Design review of a minibinder against a Corynebacterium YbjN domain-containing protein

The target was a YbjN domain-containing protein from Corynebacterium, possibly a single domain of it.

Target sequence: MARRSHPAALRIFEAVHAWLRSVRLPVRFGHESFLVTTDHAAVEITYDPYRDALVVHGMWPKEATVDTLERLTNFVDFWNVNRIQPIGYMLTGEDASLGVGCVVHLPDASQCSAEELGDAVDHYLAMVDIFFIEMEHFLPDVCGTTVDHHPYMLRLPTMPIIESPPR

Starting binder, an 84-residue helical miniprotein: MTQDEALEALQDIVDQAAADGLTPDQVQAIGDQAMREVAAAWEESQRGGGDFDMDPDELVRLWYRFQQFLQQVLDALEEAERRQ

The predicted pose of the binder on its target:
């Protein structure tokens, strides 16, 4: 069985970066991560060497209001009960801002080819967009203020990638 | 070779390519190749107790620091082309 080998992380980052360039997605660099903007999300892509997982975090590019917090939380809970991935979560920023995020991961990333890594990123970016599209469709009167902010997933509590059924 | 020494060498290669008037695409290709050569040399050194004073995490951090630098150079070159 393949272990994370040196430099599995480097090869993974190189493959993902090459794929992002090949599809002409503008990329910025976070803390050992790629920052990408899609139509519906600010996204951070990183590699977790302890879990050997490529991790894709999406963040809603709007700030929620206190008035909408309960409804957003209910959507996230409903989504998580009915879907395996992405896993949704609520965010509270240090400036009292309120946000919504989601996360999906590719296990055994060190065993994936460059092509498989690119295919996973392509698929997971679409999954992240779908999460936010469905949230906005389900809650059409929840309009947060559009913000221009970077995904700071590494600055916020890391949500575990867990699929425990409720109960 | 330490992470800082490797980074400086990589930066010098990119700075020289930019000073030589190469296009942003050419500078990027040169930088990417230089980084691959460093990573390959690092891998070889791990087999033979070689010349690198970096663990695997430090190699990944080197790549990250270099990509940030390379992007700054490319952005500056592209802006200079627009201002003509």
């Amino acid at each position: 069985m393949a272990r994370r080998s040196h430099p599995a992380a480097l090869r993974i980052f190189e493959a993902v970066h090459a794929w992002l360039r090949s599809v002409r997605l503008p990329v910025r660099f976070g803390h050992e991560s790629f920052l990408v903007t899609t139509d519906h999300a600010a996204v951070e892509i990183t590699y977790d060497p302890y879990r050997d997982a490529l991790v894709v975090h999406g963040m809603w590019p709007k700030e929620a209001t206190v008035d909408t917090l309960e409804r957003l939380t209910n959507f996230v809970d409903f989504w998580n009960v009915n879907r395996i991935q992405p896993i949704g979560y609520m965010l509270t920023g240090e400036d009292a801002s309120l946000g919504v995020g989601c996360v999906v991961h590719l296990p055994d990333a060190s065993q994936c080819s460059a092509e498989e890594l690119g295919d996973a990123v392509d698929h997971y970016l679409a999954m992240v967009d779908i999460f936010f599209i469905e949230m906005e469709h389900f809650l059409p009167d929840v309009c947060g203020t559009t913000v221009d902010h970077h995904p700071y997933m590494l600055r916020l509590p890391t949500m575990p990638i867990i699929e425990s059924p409720p109960r | 070779m330490t992470q800082d020494e490797a980074l400086e060498a990589l930066q010098d290669i990119v700075d020289q390519a930019a000073a030589d008037g190469l296009t942003p695409d050419q500078v990027q290709a040169i930088g990417d190749q230089a980084m691959r050569e460093v990573a390959a040399a690092w891998e070889e050194s791990q087999r033979g107790g070689g010349d690198f004073d970096m663990d695997p995490d430090e190699l990944v951090r080197l790549w990250y620091r270099f990509q940030q630098f390379l992007q700054q150079v490319l952005d500056a070159l592209e802006e200079a082309e627009r201002r003509q």

The target site comprised a helical face from His6 to Arg21, the following loop and strand through Phe34, and a loop near the C-terminus. All structures and outcomes were computed, and none was measured by experiment. Edited positions always belong to the binder.

The first variant, Arg61→Phe + Gln67→Met, altered the third helix of the starting design, which had no reliable placement on the target. The predicted outcome was a loss of binding. The variant did not settle into a clear pose either, so no contact could explain the loss.

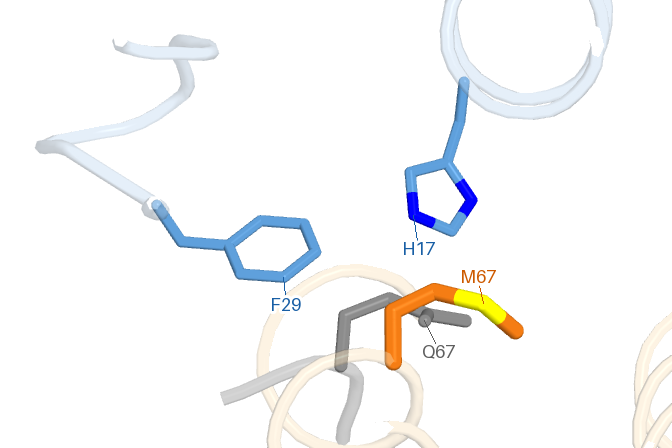
Gln67→Met with target His17 and Phe29, showing the old side chain in gray, the new in orange and target residues in blue. Dashes in these pictures mark polar contacts in a single prediction; only those that persist from model to model count as bonds in the text.

Pro56→Val + Arg61→Asn also changed third-helix residues without defined partners. The bottom line was that predicted binding was unaffected. The placement remained uncertain, and the starting design stayed the running best.

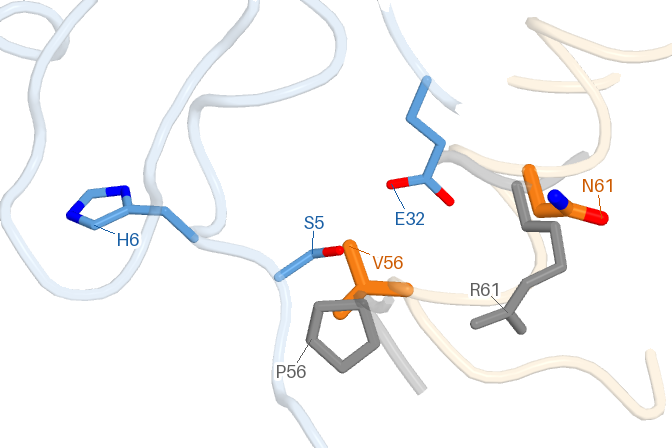
Pro56→Val + Arg61→Asn with target Ser5, His6 and Glu32.

Tyr64→Met + Gln67→Phe replaced residues a helical turn apart, again with no known contacts. Relative to the running best, the pair seemed to strongly favor complex formation in the model. A defined pose emerged, with Met64 against target Phe13, Glu32, Ser33 and Phe34, and Phe67 against target His17 and Phe29. A flexible nonpolar chain and a ring probably suited this aromatic patch, though their shares could not be separated. Both edits were carried forward.

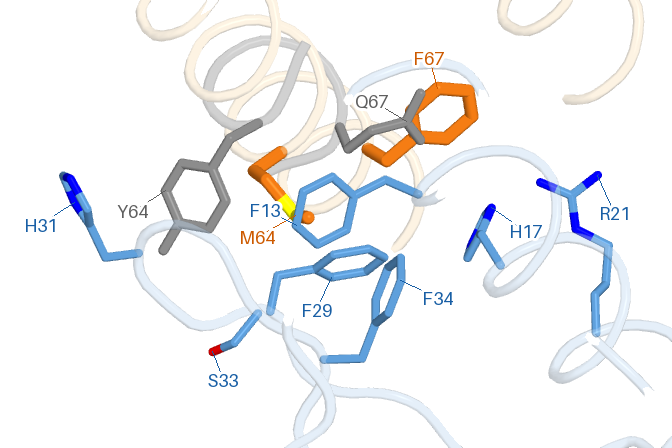
Tyr64→Met + Gln67→Phe with target Phe13, His17, Phe29 and Phe34.

In Gln28→Asp + Trp63→His, the glutamine had rested on target Arg21, and the tryptophan on target Leu10, Glu14, His17 and Phe34. Predicted binding moved sharply downward. Asp28 formed a salt bridge with Arg21, while His63 kept Leu10 and Glu14 and hydrogen-bonded to His17 but no longer reached Phe34. The new polar bonds may not have repaid the cost of stripping water from these groups and giving up nonpolar surface. The pair was dropped.

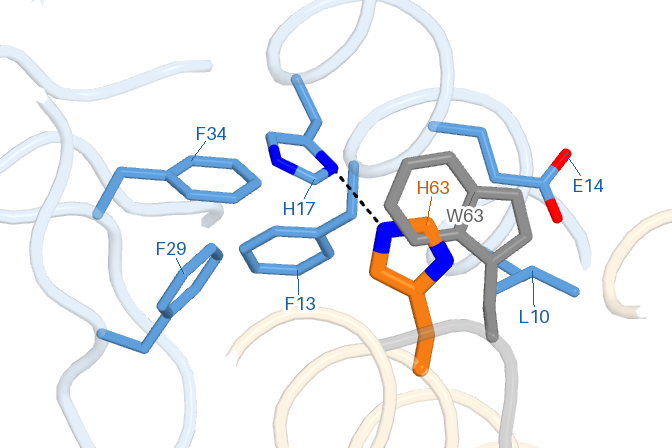
Trp63→His with target Leu10, Glu14, His17 and Phe34.

Arg61→Asn + Met64→Lys replaced an arginine hydrogen-bonded to target His31 and the methionine lying on target Phe13 and Glu32 through Phe34. The outcome was a large predicted loss of binding, and the variant was discarded. The complex no longer had a reliable pose. Placing a charge against the phenylalanines was a likely cause, although the lost His31 bond could have contributed.

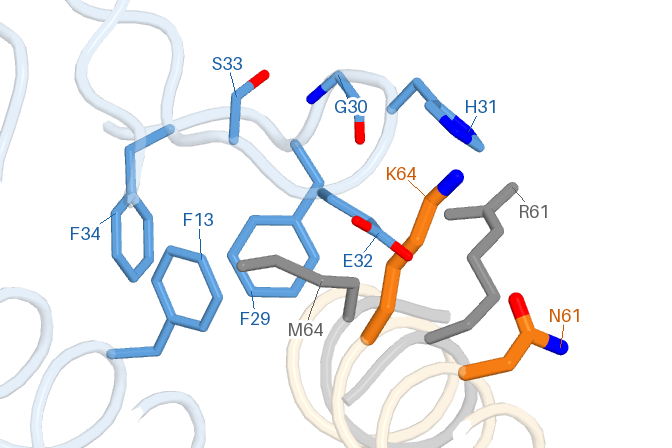
Arg61→Asn + Met64→Lys with target Phe13, His31, Glu32 and Phe34.

Ala39→Ser + Met64→Val changed the same methionine and an alanine that only grazed target Leu10. The model's verdict was poorer binding, so neither edit was kept. Ser39 had no stable partner, Val64 retained only Phe13, and the pose shifted. Valine is nonpolar but short and branched, which suggested that position 64 needed reach as well as hydrophobicity.

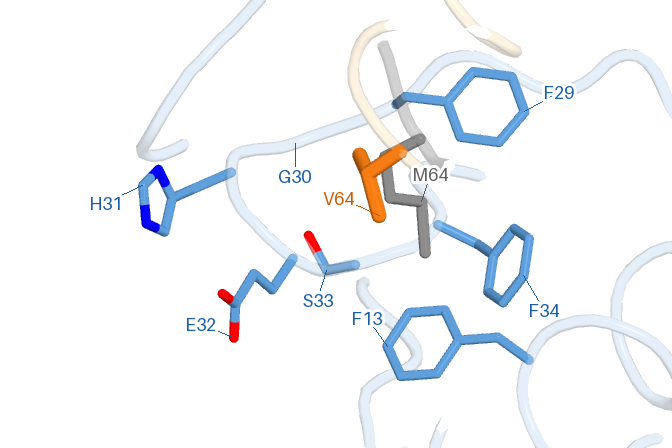
Met64→Val with target Phe13, Glu32, Ser33 and Phe34.

Trp63→Phe + Phe67→Trp exchanged the ring that covered target Leu10, Glu14, His17 and Phe34 with the one on target His17 and Phe29. The exchange was predicted to favor complex formation and became the running best. Phe63 touched only Leu10, while Trp67 spanned Phe13, Glu14, His17, Phe29 and Phe34. The smaller ring at 63 may have let its neighbor settle into the aromatic patch. Binder Arg61 and Glu78 also gained salt bridges to target Glu32 and Arg21, respectively.

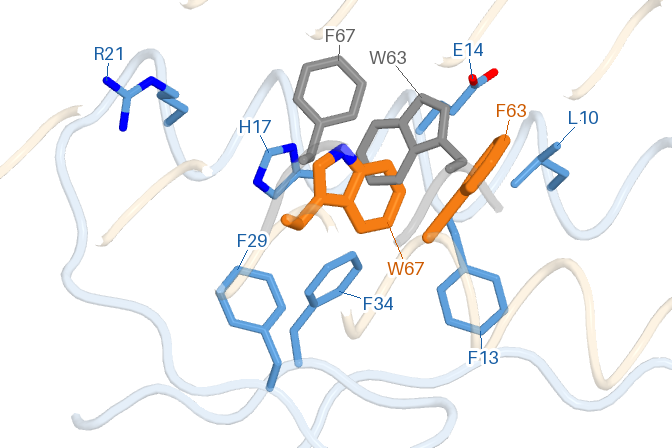
Trp63→Phe + Phe67→Trp with target Leu10, Phe13, His17, Phe29 and Phe34.

Asp32→Tyr + Trp67→Phe changed a second-helix aspartate with no lasting target contact and the tryptophan just installed in the aromatic patch. Predicted binding went up, and both edits were carried forward. Tyr32 lay against target Glu14 and Ala18 and hydrogen-bonded to His17 and the Ala18 backbone, while Phe67 kept all of the tryptophan's partners. Nearby, binder Met35 reached target Leu10, Trp42 reached His6, and Arg36 formed a salt bridge with Glu14, although Arg61 lost its bridge. Fuller engagement of the second helix probably explained the gain.

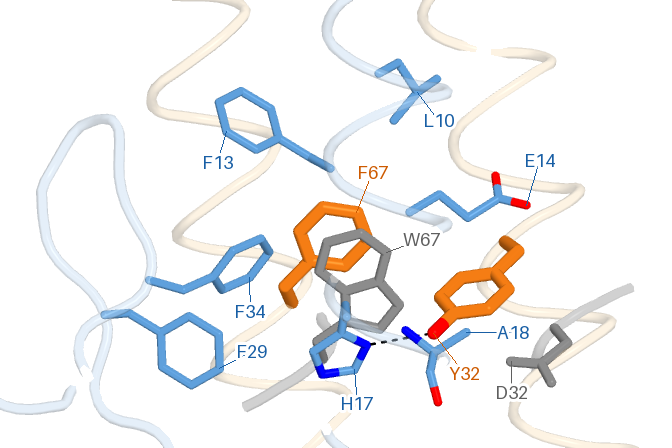
Asp32→Tyr + Trp67→Phe with target Phe13, Glu14, His17, Ala18 and Phe29.

Gln28→Ser + Arg61→Lys replaced a glutamine now hydrogen-bonded to target Arg21 and an arginine resting on target His31. The predicted outcome was a loss of binding, and the pair was set aside. Ser28 had no consistent contact, and Lys61 only brushed His31. Serine was probably too short to span the gap, though either edit could have mattered.

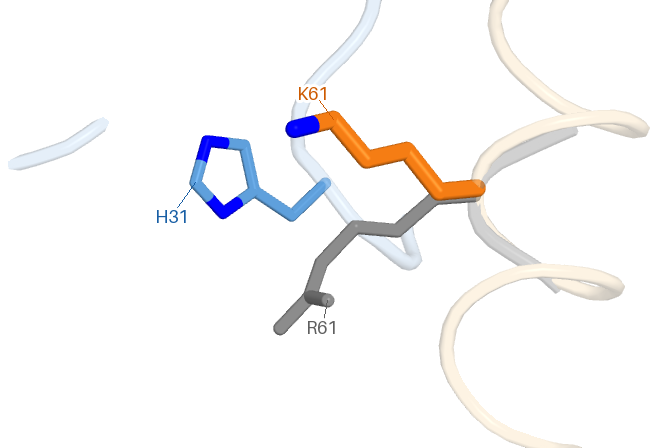
Arg61→Lys with target His31.

In Leu74→Asp + Glu78→Arg, the leucine had lain on target Arg21 and the glutamate had formed salt bridges with target Arg21 and Arg24. On balance, predicted binding was unaffected, and the running best stood. Asp74 took up a salt bridge with Arg21, as did binder Asp25, while Arg78 put a positive charge beside Arg24. Favorable and unfavorable charge changes may have cancelled.

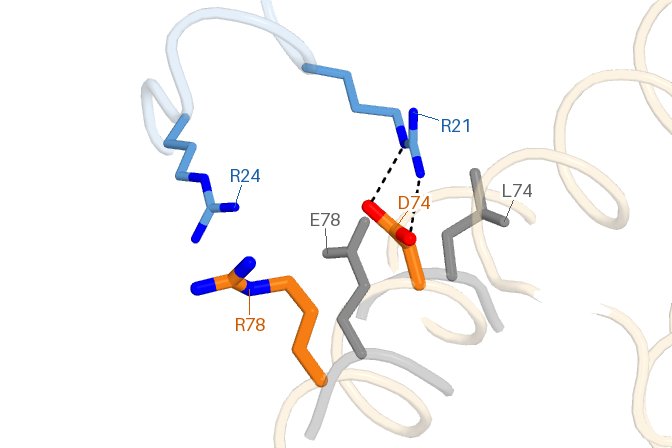
Leu74→Asp + Glu78→Arg with target Arg21 and Arg24.

Arg36→His + Arg65→Asn removed two arginines, the first touching target Leu10 and bridging to Glu14, the second without a steady partner. Relative to the running best, the pair seemed to disfavor the modelled complex and was not kept. His36 packed against Glu14 and hydrogen-bonded to it but lost Leu10, and Asn65 stayed unengaged. A shorter, mostly neutral side chain was probably a poor substitute for the charged one at 36.

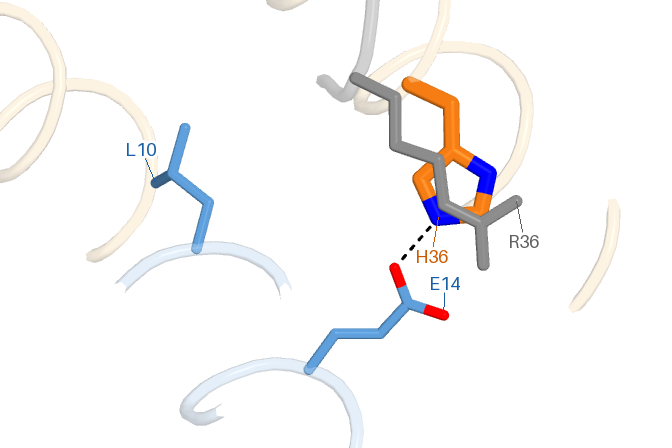
Arg36→His with target Leu10 and Glu14.

Glu43→Gln + Arg61→Lys changed residues lying against target Pro7 and His31, respectively. Predicted binding moved in neither direction, and the edits were not adopted. Gln43 just skimmed Pro7, and Lys61 stayed on His31. This tolerance of lysine pointed to Gln28→Ser as the likelier cause of the earlier loss alongside Arg61→Lys.

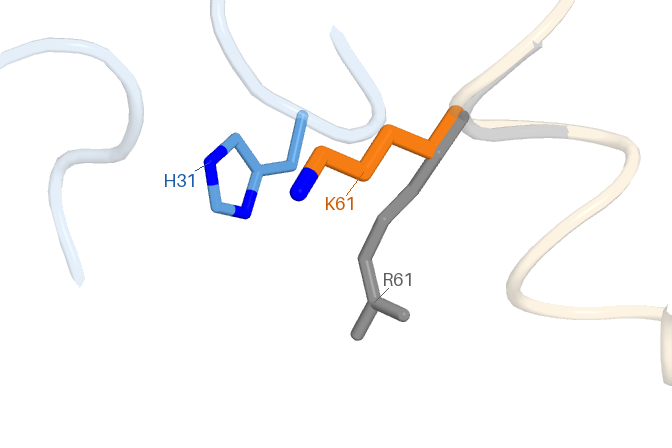
Arg61→Lys with target His31.

Arg36→Leu + Glu43→Gln revisited the arginine on target Leu10 and Glu14 and the glutamate on target Pro7. The outcome was a predicted loss of binding, leaving the running best in place. Leu36 kept Leu10 and Gln43 kept Pro7, but the salt bridge was gone. Since Gln43 had just appeared harmless, both Arg36 replacements suggested that the positive charge opposite Glu14 mattered.

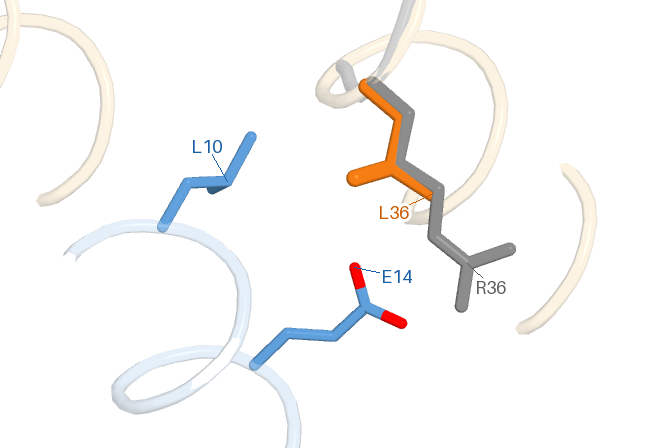
Arg36→Leu with target Leu10 and Glu14.

Leu70→Met + Arg82→His replaced a leucine at the fringe of target His17 and an arginine close to the similarly charged target Arg24. The bottom line was essentially unchanged predicted binding, and neither edit was retained. Met70 remained marginal, and His82 had no stable contact. The repulsion at this edge had perhaps cost little.

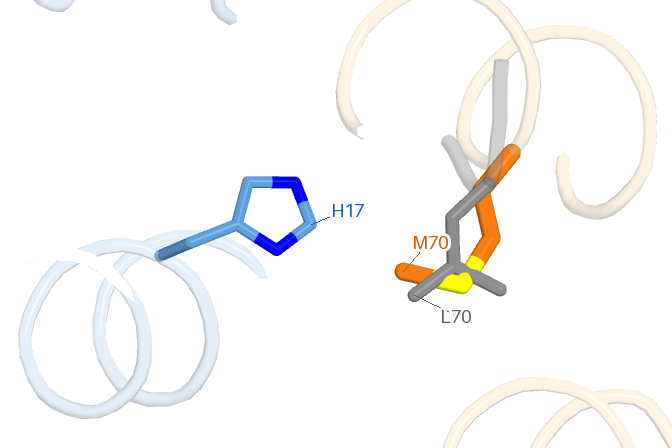
Leu70→Met with target His17.

In Tyr32→Phe + Leu74→Val, the tyrosine had touched target Glu14 and Ala18 and hydrogen-bonded to His17 and the Ala18 backbone, while the leucine had lain on target Arg21. The pair was predicted to strongly disfavor complex formation and was dropped. Phe32 retained only Glu14, Val64's neighbor Phe67 is discussed with the core below, and Val74 scarcely reached Arg21. Losing the tyrosine hydroxyl, and with it the hydrogen bonds, was the likelier cause, though the shorter valine could have added to it.

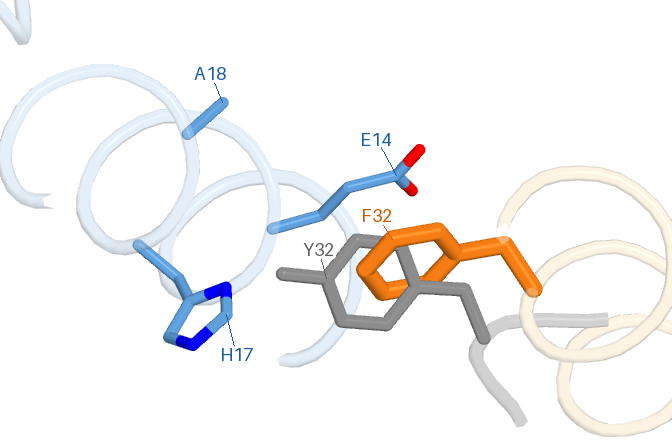
Tyr32→Phe with target Glu14, His17 and Ala18.

Gln28→Asn + Phe69→Trp changed the glutamine bonded to target Arg21 and a phenylalanine with no steady target contact. Predicted binding fell steeply, and the variant was set aside. Asn28 made only glancing contact with target His17 and Arg21, and Trp69 stayed off the interface. Binder Gln71 also lost its packing on target Arg21, Val27 and Phe29. The shorter amide may have loosened this region, or the bulkier ring may have disturbed the binder's fold.

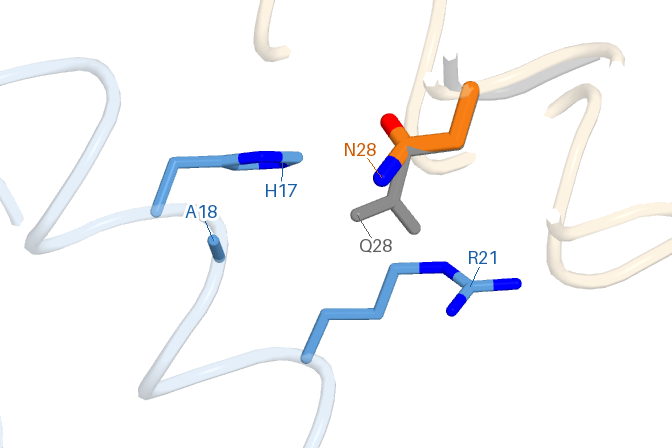
Gln28→Asn with target His17, Ala18 and Arg21.

Arg65→Tyr + Leu74→Gln replaced an unengaged arginine and the leucine on target Arg21. The outcome was no real change in predicted binding, so the running best stood. Tyr65 found no partner, while Gln74 still lay against Arg21, suggesting that a polar side chain could serve there. The hydrogen bond from binder Gln28 to Arg21 disappeared without evident cost, so that bond alone was unlikely to explain the losses seen when position 28 was edited.

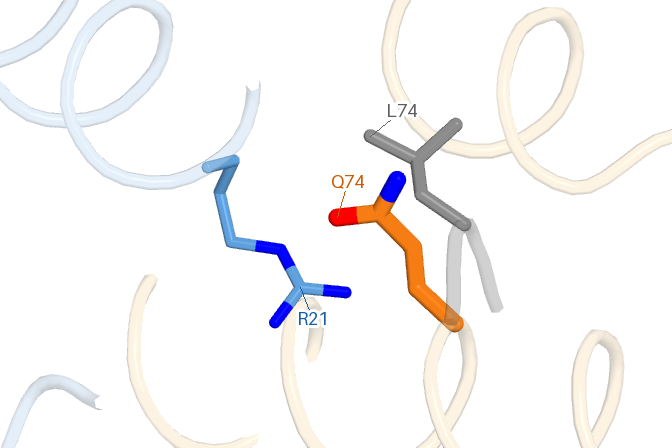
Leu74→Gln with target Arg21.

The overall best design carried Asp32→Tyr + Trp63→Phe + Tyr64→Met + Gln67→Phe. It had a confidently modelled interface and far better predicted binding than the start.

Final sequence: MTQDEALEALQDIVDQAAADGLTPDQVQAIGYQAMREVAAAWEESQRGGGDFDMDPDELVRLFMRFFQFLQQVLDALEEAERRQ

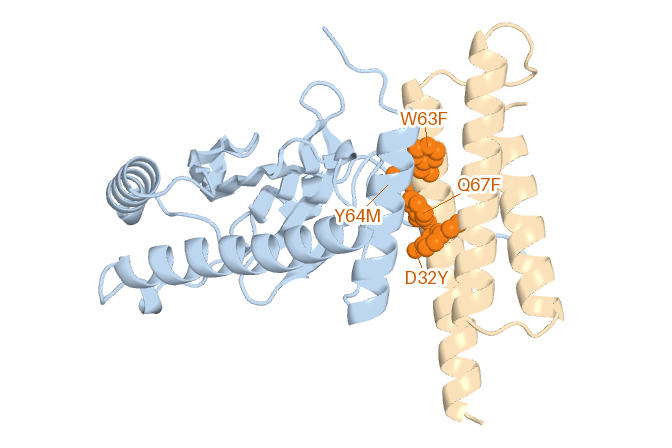
The final complex, with the target in pale blue, the binder in pale orange and the side chains that differ from the start as orange spheres.

The predictions favored a nonpolar core on the target's Phe13, Phe29 and Phe34, supplied by a long, flexible methionine at binder position 64 and an aromatic ring at 67, with Phe63 beside them on target Leu10. On the second helix, they favored a hydrogen-bonding tyrosine at 32 for target His17 and Ala18, an arginine at 36 for target Glu14, and a full-length glutamine at 28 facing target Arg21. Binder Gln71 also bonded to target His17, and Asp75 and Glu78 met the basic edge around target Arg21, but their individual worth was not established. Positions 43, 61, 65, 70, 74 and 82 accepted at least some substitutions.

As the edits came in pairs, these assignments remained inferences. The predictions argued against lysine or valine at 64, histidine at 63, shortening the side chain at 28, and removing the hydroxyl at 32 or the charge at 36.